Q: The target is a phage transcriptional activator of the RinA family, from Bacillota, or possibly one domain of it.

Target sequence: MNYYKATEKFLYNYKFLKISIENMETELKELEPVGATAINYENEKTGITYKINKTVENEALHIISQKEILKNRIEKTKRLVNRIEKALETLNDSERKIIEKRYFETKQWFEIAYEAKYSEFWCREIKNRAINKLAVALFGVEAIEVEPVAK

Starting minibinder: SREAERYLEAMRRLISEAALEAVAELVRRGKATALALRVLLEMLREEPEEEDRRTGVSAFVEYFEEAEDPEEAARRLERRYEAAR

A: All structures and binding outcomes here are predictions, with no measured affinities behind them.

Q: What does G56D+Y81W do? The binder's G56, in helix 4, grazes target W122, and its Y81, in helix 5, rests against target F121.

A: Predicted affinity is higher, and this variant becomes the running best. D56 lightly touches target S119 and W122, W81 keeps the F121 contact, and binder R80 now meets F121 too. The larger indole may cover that aromatic ring better, though either mutation could be responsible.

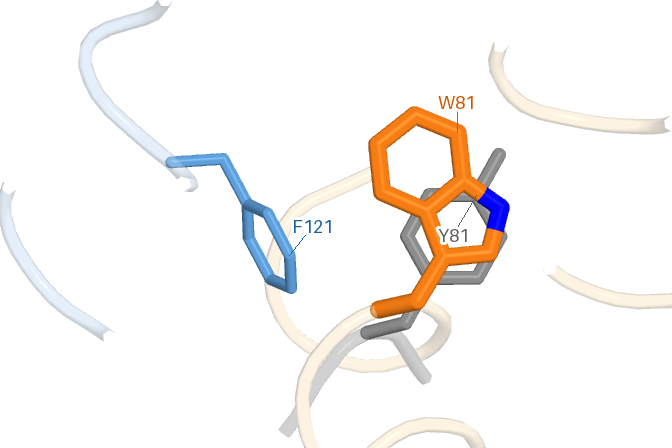
Y81W beside target F121, with the old side chain gray, the new one orange and target residues blue. Here and below, any dashes link polar atoms that lie close in one sampled model; a bond that most other predictions lack is treated as absent in the text.

Q: And T55N+A84S? T55, in helix 4, brushes target K117 and Y118, while A84, in helix 5, touches target F121.

A: The predicted effect is positive, so both mutations join the running best. N55 lies against K117 and Y118 and hydrogen-bonds to the K117 backbone, while S84 stays on F121. Binder E62 gains a salt bridge to target R129, although binder Y63 and E66 lose hydrogen bonds. An amide anchoring the target's loop is a plausible cause, but it isn't tested alone.

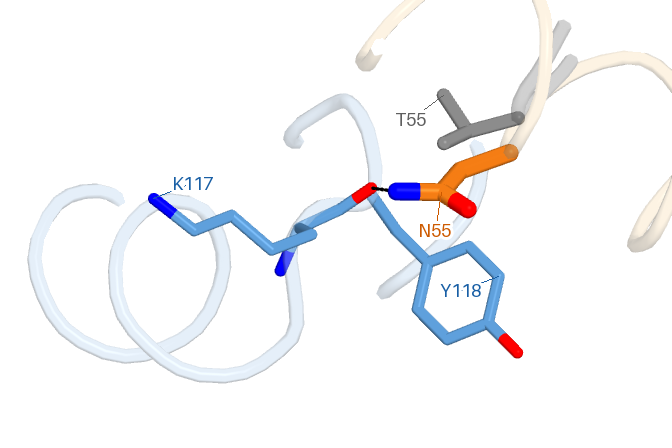
T55N with target K117 and Y118.

Q: How does M43W+E47Y fare? M43, in helix 3, sits against target F121 and W122, and E47, in a loop, just reaches target S119.

A: Predicted affinity is much lower, and neither mutation is kept. W43 contacts the same aromatic pair and Y47 settles on S119, but binder R80 leaves F121 and binder E66 loses a salt bridge to target K133. Two bulky rings may displace their neighbors.

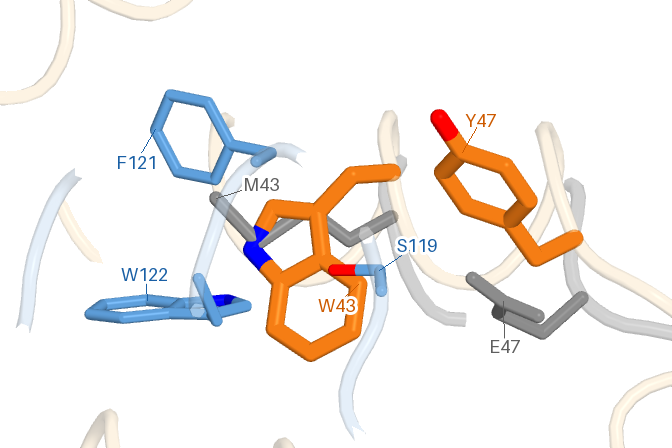
M43W+E47Y near target S119, F121 and W122.

Q: What about E62H+E66S, in helix 4? Both glutamates form salt bridges with target R129. E62 also hydrogen-bonds to target N92 and S94, while E66 pairs with target K133 and lies near the like-charged target E95.

A: The pair is computed to be strongly unfavorable and is dropped. H62 only skims target Y118, and S66 hydrogen-bonds to N92 and R129. Those neutral contacts probably cannot replace the acids facing this basic patch.

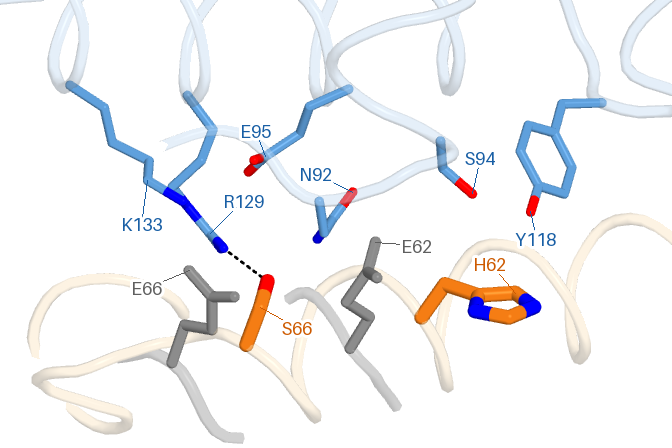
E62H+E66S with target N92, S94, R129 and K133.

Q: M43E+W81M changes the binder methionine on target F121 and W122 and the tryptophan on F121. What happens?

A: The predicted effect is strongly negative, so the running best stands. The variant has no reliable modelled placement, leaving its contacts unknown. Burying a carboxylate against aromatic rings is likely costly, and losing the indole may add to that.

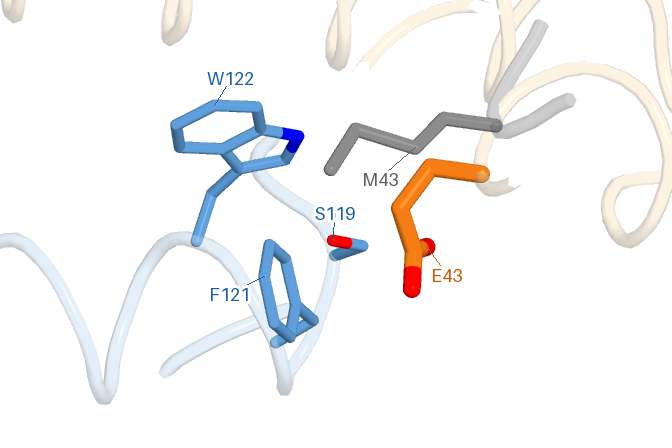
M43E near target S119, F121 and W122.

Q: What follows from D52S alone? D52, in helix 4, makes only glancing contact with target K117.

A: Predicted affinity is much higher, making this the running best. S52 nestles against target Y118, binder E51 reaches K117, and binder D56 gains a hydrogen bond to target S119. Some contacts go, including binder E62's hydrogen bond to target S94. A smaller, uncharged side chain seems to let this end of the helix sit better against the target's loop.

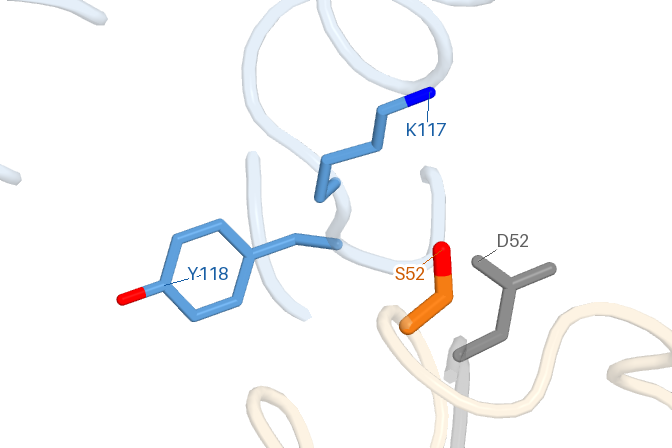
D52S with target K117 and Y118.

Q: And A59Y? This helix 4 alanine lies against target Y118 and W122.

A: It is computed to be unfavorable, and alanine stays. Y59 contacts target W122, I126 and R129 and hydrogen-bonds to R129, but gives up Y118. Binder E62 also loses its salt bridge to R129. The ring appears to intrude on a charge pair worth more than the contacts it adds.

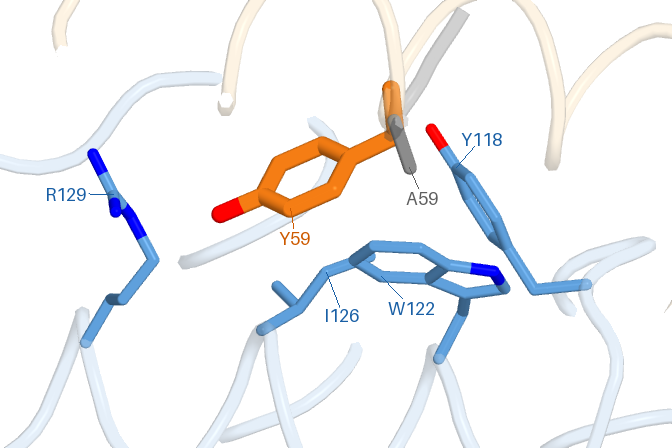
A59Y among target Y118, W122, I126 and R129.

Q: How about N55S+R80H? N55 bonds to the target's K117 backbone and touches Y118. R80, in helix 5, lies along target F121 and forms a salt bridge with target E125.

A: Predicted affinity falls sharply, and both are discarded. S55 preserves the backbone bond, and H80 still touches F121 and E125, but a hydrogen bond replaces the salt bridge. Binder S52 also loses Y118. Histidine is shorter and mostly neutral, so the missing charge is a likely contributor, though N55S may share the cost.

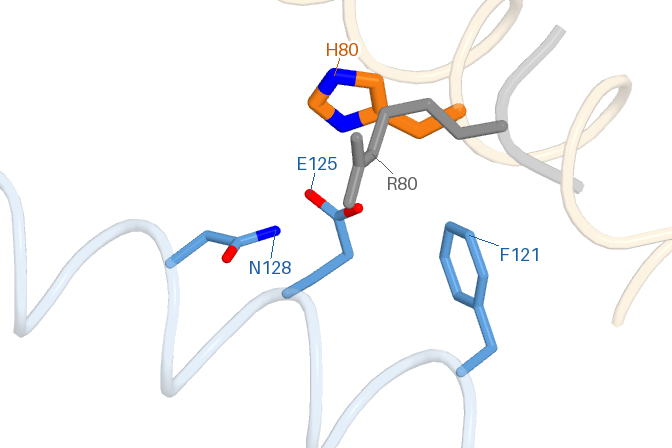
R80H with target F121, E125 and N128.

Q: What does S52A+W81R do? The serine contacts target Y118, and the tryptophan contacts target F121.

A: The predicted effect is strongly negative, with no dependable binding arrangement, and the running best is unchanged. Exchanging an indole for a charged chain beside F121 seems the more disruptive change, but losing the serine hydroxyl could matter too.

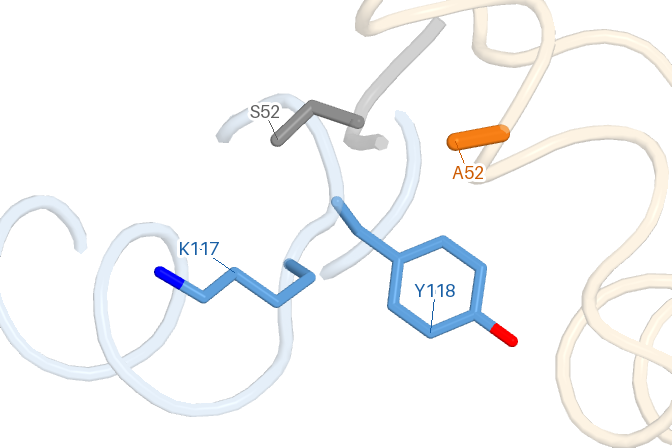
S52A near target K117 and Y118, with the variant superimposed on the earlier design's pose.

Q: And E51Q+N55E, in helix 4? E51 rests on target K117, while N55 bonds to that residue's backbone and touches target Y118.

A: Predicted affinity is lower, so neither is carried forward. Q51 still meets K117, and E55 touches K117 and Y118 without the backbone bond. Binder S52 takes up such a bond but leaves Y118. Glutamate lacks asparagine's hydrogen-bond donor, which may force a poorer arrangement along the loop.

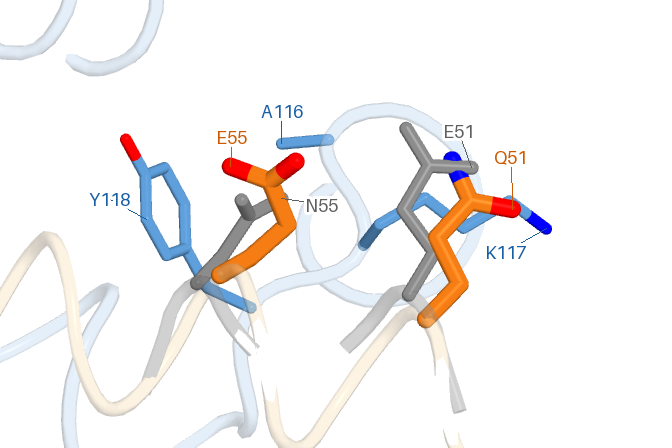
E51Q+N55E with target A116, K117 and Y118.

Q: What happens with E47R+R80F? E47 grazes target S119, and R80 touches target F121 while pairing with E125.

A: This variant is computed to be highly unfavorable and is set aside. Its position on the target is uncertain. Phenylalanine might suit F121 but cannot balance the charge of E125, and the charge reversal at binder position 47 may also contribute.

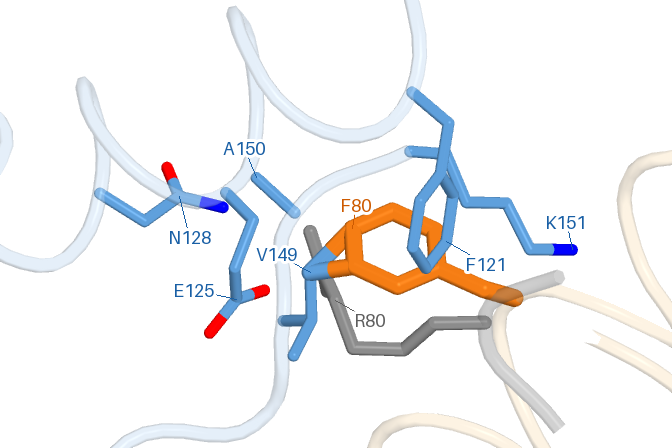
R80F near target F121, E125 and N128.

Q: What about R80K alone, at that same contact with target F121 and E125?

A: Predicted affinity is about the same, and the running best retains arginine. K80 keeps both the F121 contact and the E125 salt bridge. This suggests that a long chain with a positive tip matters more than arginine's particular shape.

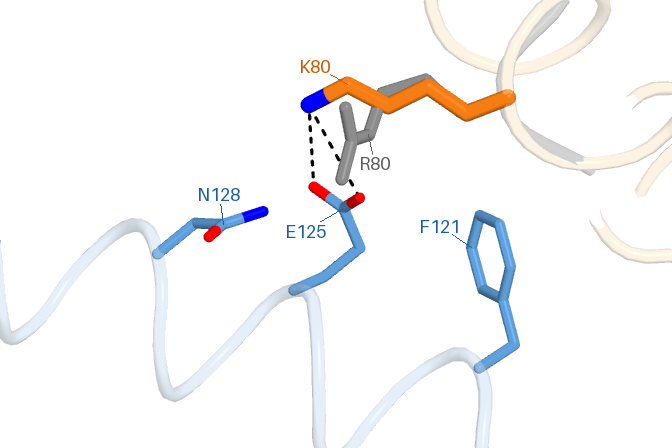
R80K with target F121, E125 and N128.

Q: How does E51D+E66Y compare? E51 touches target K117, and E66 forms a salt bridge with target R129.

A: The predicted effect is roughly neutral, and the variant isn't adopted. The shorter D51 hardly reaches K117, and Y66 has no consistent target partner. Both original contacts look dispensable, perhaps because binder E62 still pairs with R129.

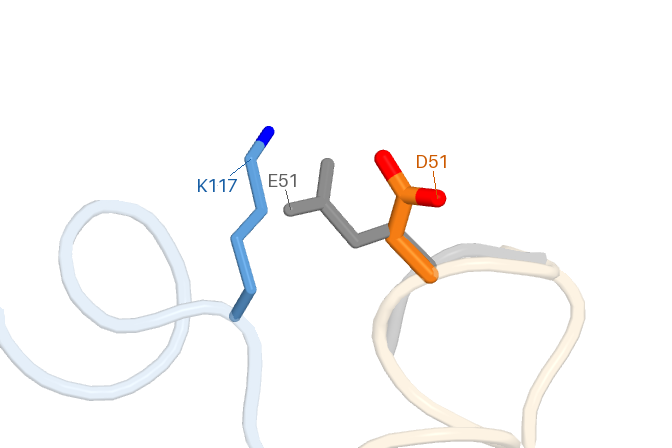
E51D beside target K117.

Q: And M43R+R80V? M43 lies on target F121 and W122, and R80 spans target F121 and E125.

A: Predicted affinity is far lower, no trustworthy complex emerges, and neither mutation stays. Arginine brings charge to a nonpolar contact, while valine is too short and uncharged to pair with E125. Either could account for the loss.

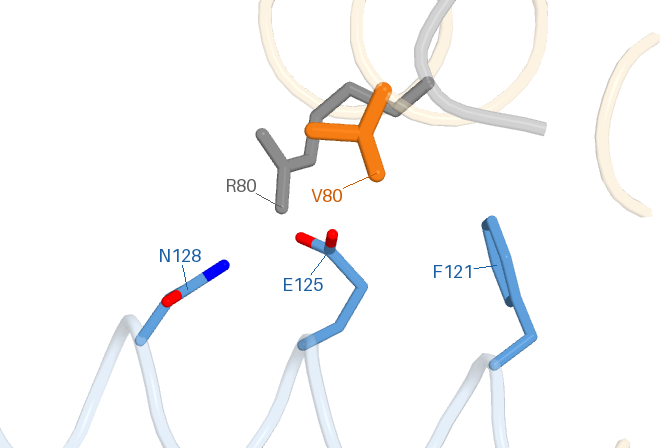
R80V near target F121, E125 and N128.

Q: What comes of F60Y+E66Y? F60, in helix 4, contacts target W122, and E66 pairs with target R129.

A: Predicted affinity is essentially unchanged, so the running best remains. Y60 keeps the W122 contact, and Y66 lies against R129 without a salt bridge. Binder A59 gains contact with target I126, and binder R76 pairs with target E147, to no net predicted benefit. Position 60 apparently has room for a hydroxyl on its ring.

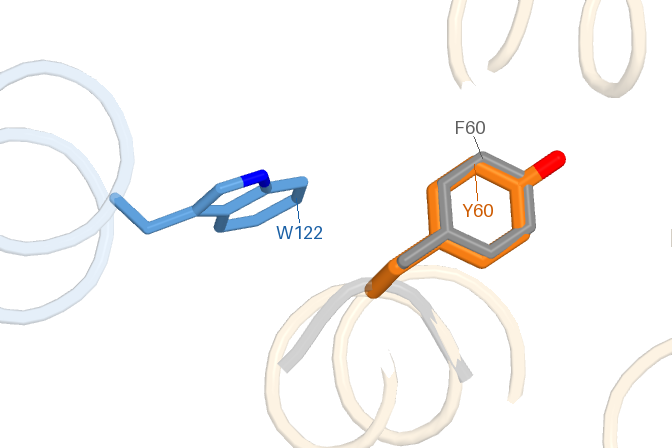
F60Y against target W122.

Q: What does L77D do? This helix 5 leucine sits against both target F121 and W122.

A: It is computed to be strongly unfavorable, with no well-defined placement on the target, and leucine is retained. As a lone mutation, it shows that this position matters in the predictions. Aspartate probably removes hydrophobic contact while putting a charge where water cannot easily stabilize it.

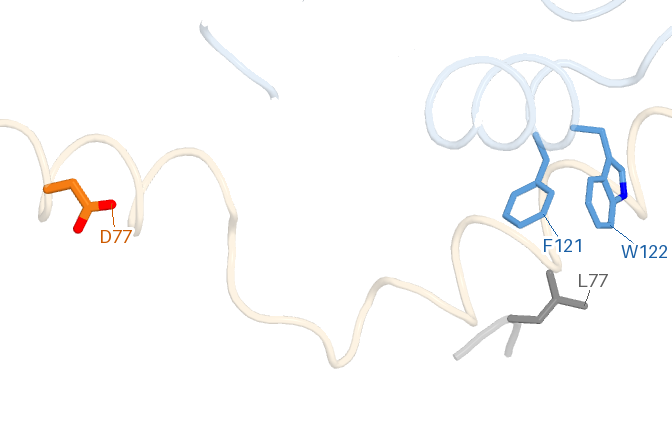
L77D near target F121 and W122, with the variant overlaid on the earlier design's pose.

Q: And D56L+W81L? D56 hydrogen-bonds to target S119, including its backbone, and touches target W122. W81 rests on target F121.

A: The predicted effect is strongly negative, and the pair is rejected. The binder has no convincing modelled position. Leucine can neither make D56's hydrogen bonds nor offer W81's broad flat face, and this variant cannot separate the two losses.

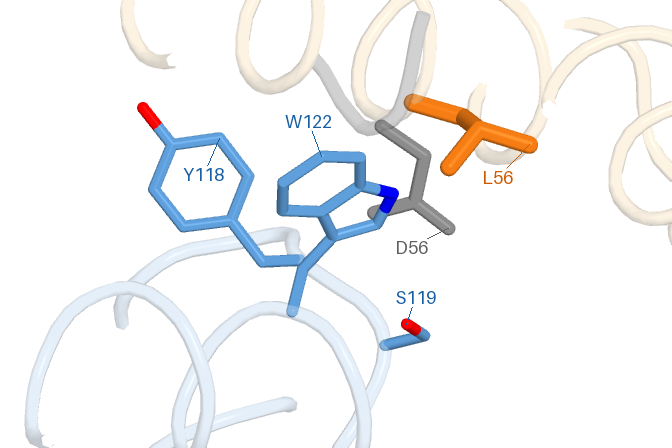
D56L near target Y118, S119 and W122.

Q: What about D56L by itself, replacing the partner of target S119 and W122 while W81 stays?

A: Predicted affinity is again much lower, with the arrangement unresolved, so D56 stays. This mutation is enough to cause a large loss, leaving the effect of W81L unknown. Leucine probably crowds S119 while denying its polar groups a partner.

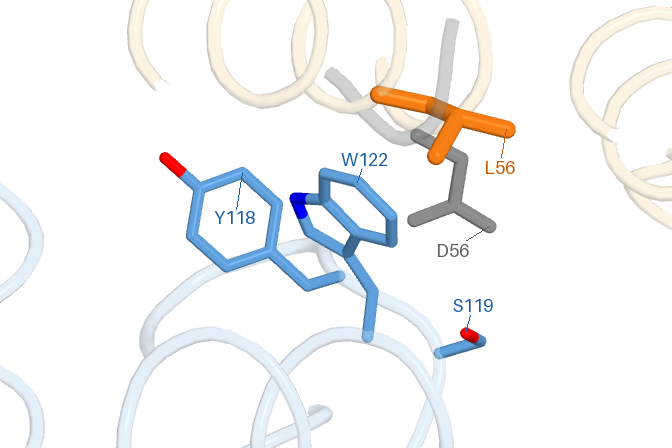
D56L as a single mutation, near target Y118, S119 and W122.

Q: Which design is best overall?

A: The one carrying D52S+T55N+G56D+Y81W+A84S. Its predicted affinity is much higher than the starting design's, and its interface is modelled with confidence.

Final sequence: SREAERYLEAMRRLISEAALEAVAELVRRGKATALALRVLLEMLREEPEEESRRNDVSAFVEYFEEAEDPEEAARRLERRWEASR

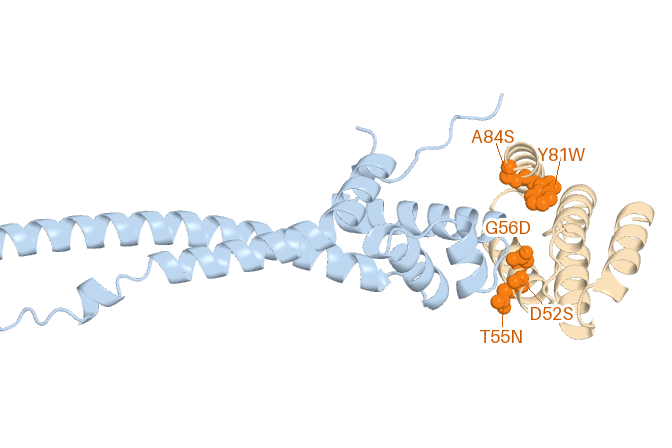
The whole final complex, with the target pale blue, the binder pale orange and side chains that differ from the start as orange spheres.

Q: What does this target want from a binder?

A: The predictions favor nonpolar cover for target F121 and W122, supplied by binder M43, A59, F60, Y63, L77 and W81. Position 60 appears to accept tyrosine, while position 59 does better with alanine than with that ring. Every replacement of M43 or W81 lowers predicted affinity, though always alongside another mutation.

Along the target's K117 to S119 loop, they favor compact polar side chains: serine at binder position 52, a hydrogen-bond donor such as asparagine at 55, and aspartate at 56. The single mutations at 52 and 56 give the clearest evidence.

Around the aromatic patch, they favor complementary charges: arginine or lysine at binder position 80 for target E125, and probably glutamate at 62 for target R129. Binder positions 51 and 66 look more forgiving.

The predictions argue against charge in the nonpolar patch, especially at binder position 77, and against leucine at 56, aspartate at 52, and bulk that gains contacts at the expense of a key salt bridge.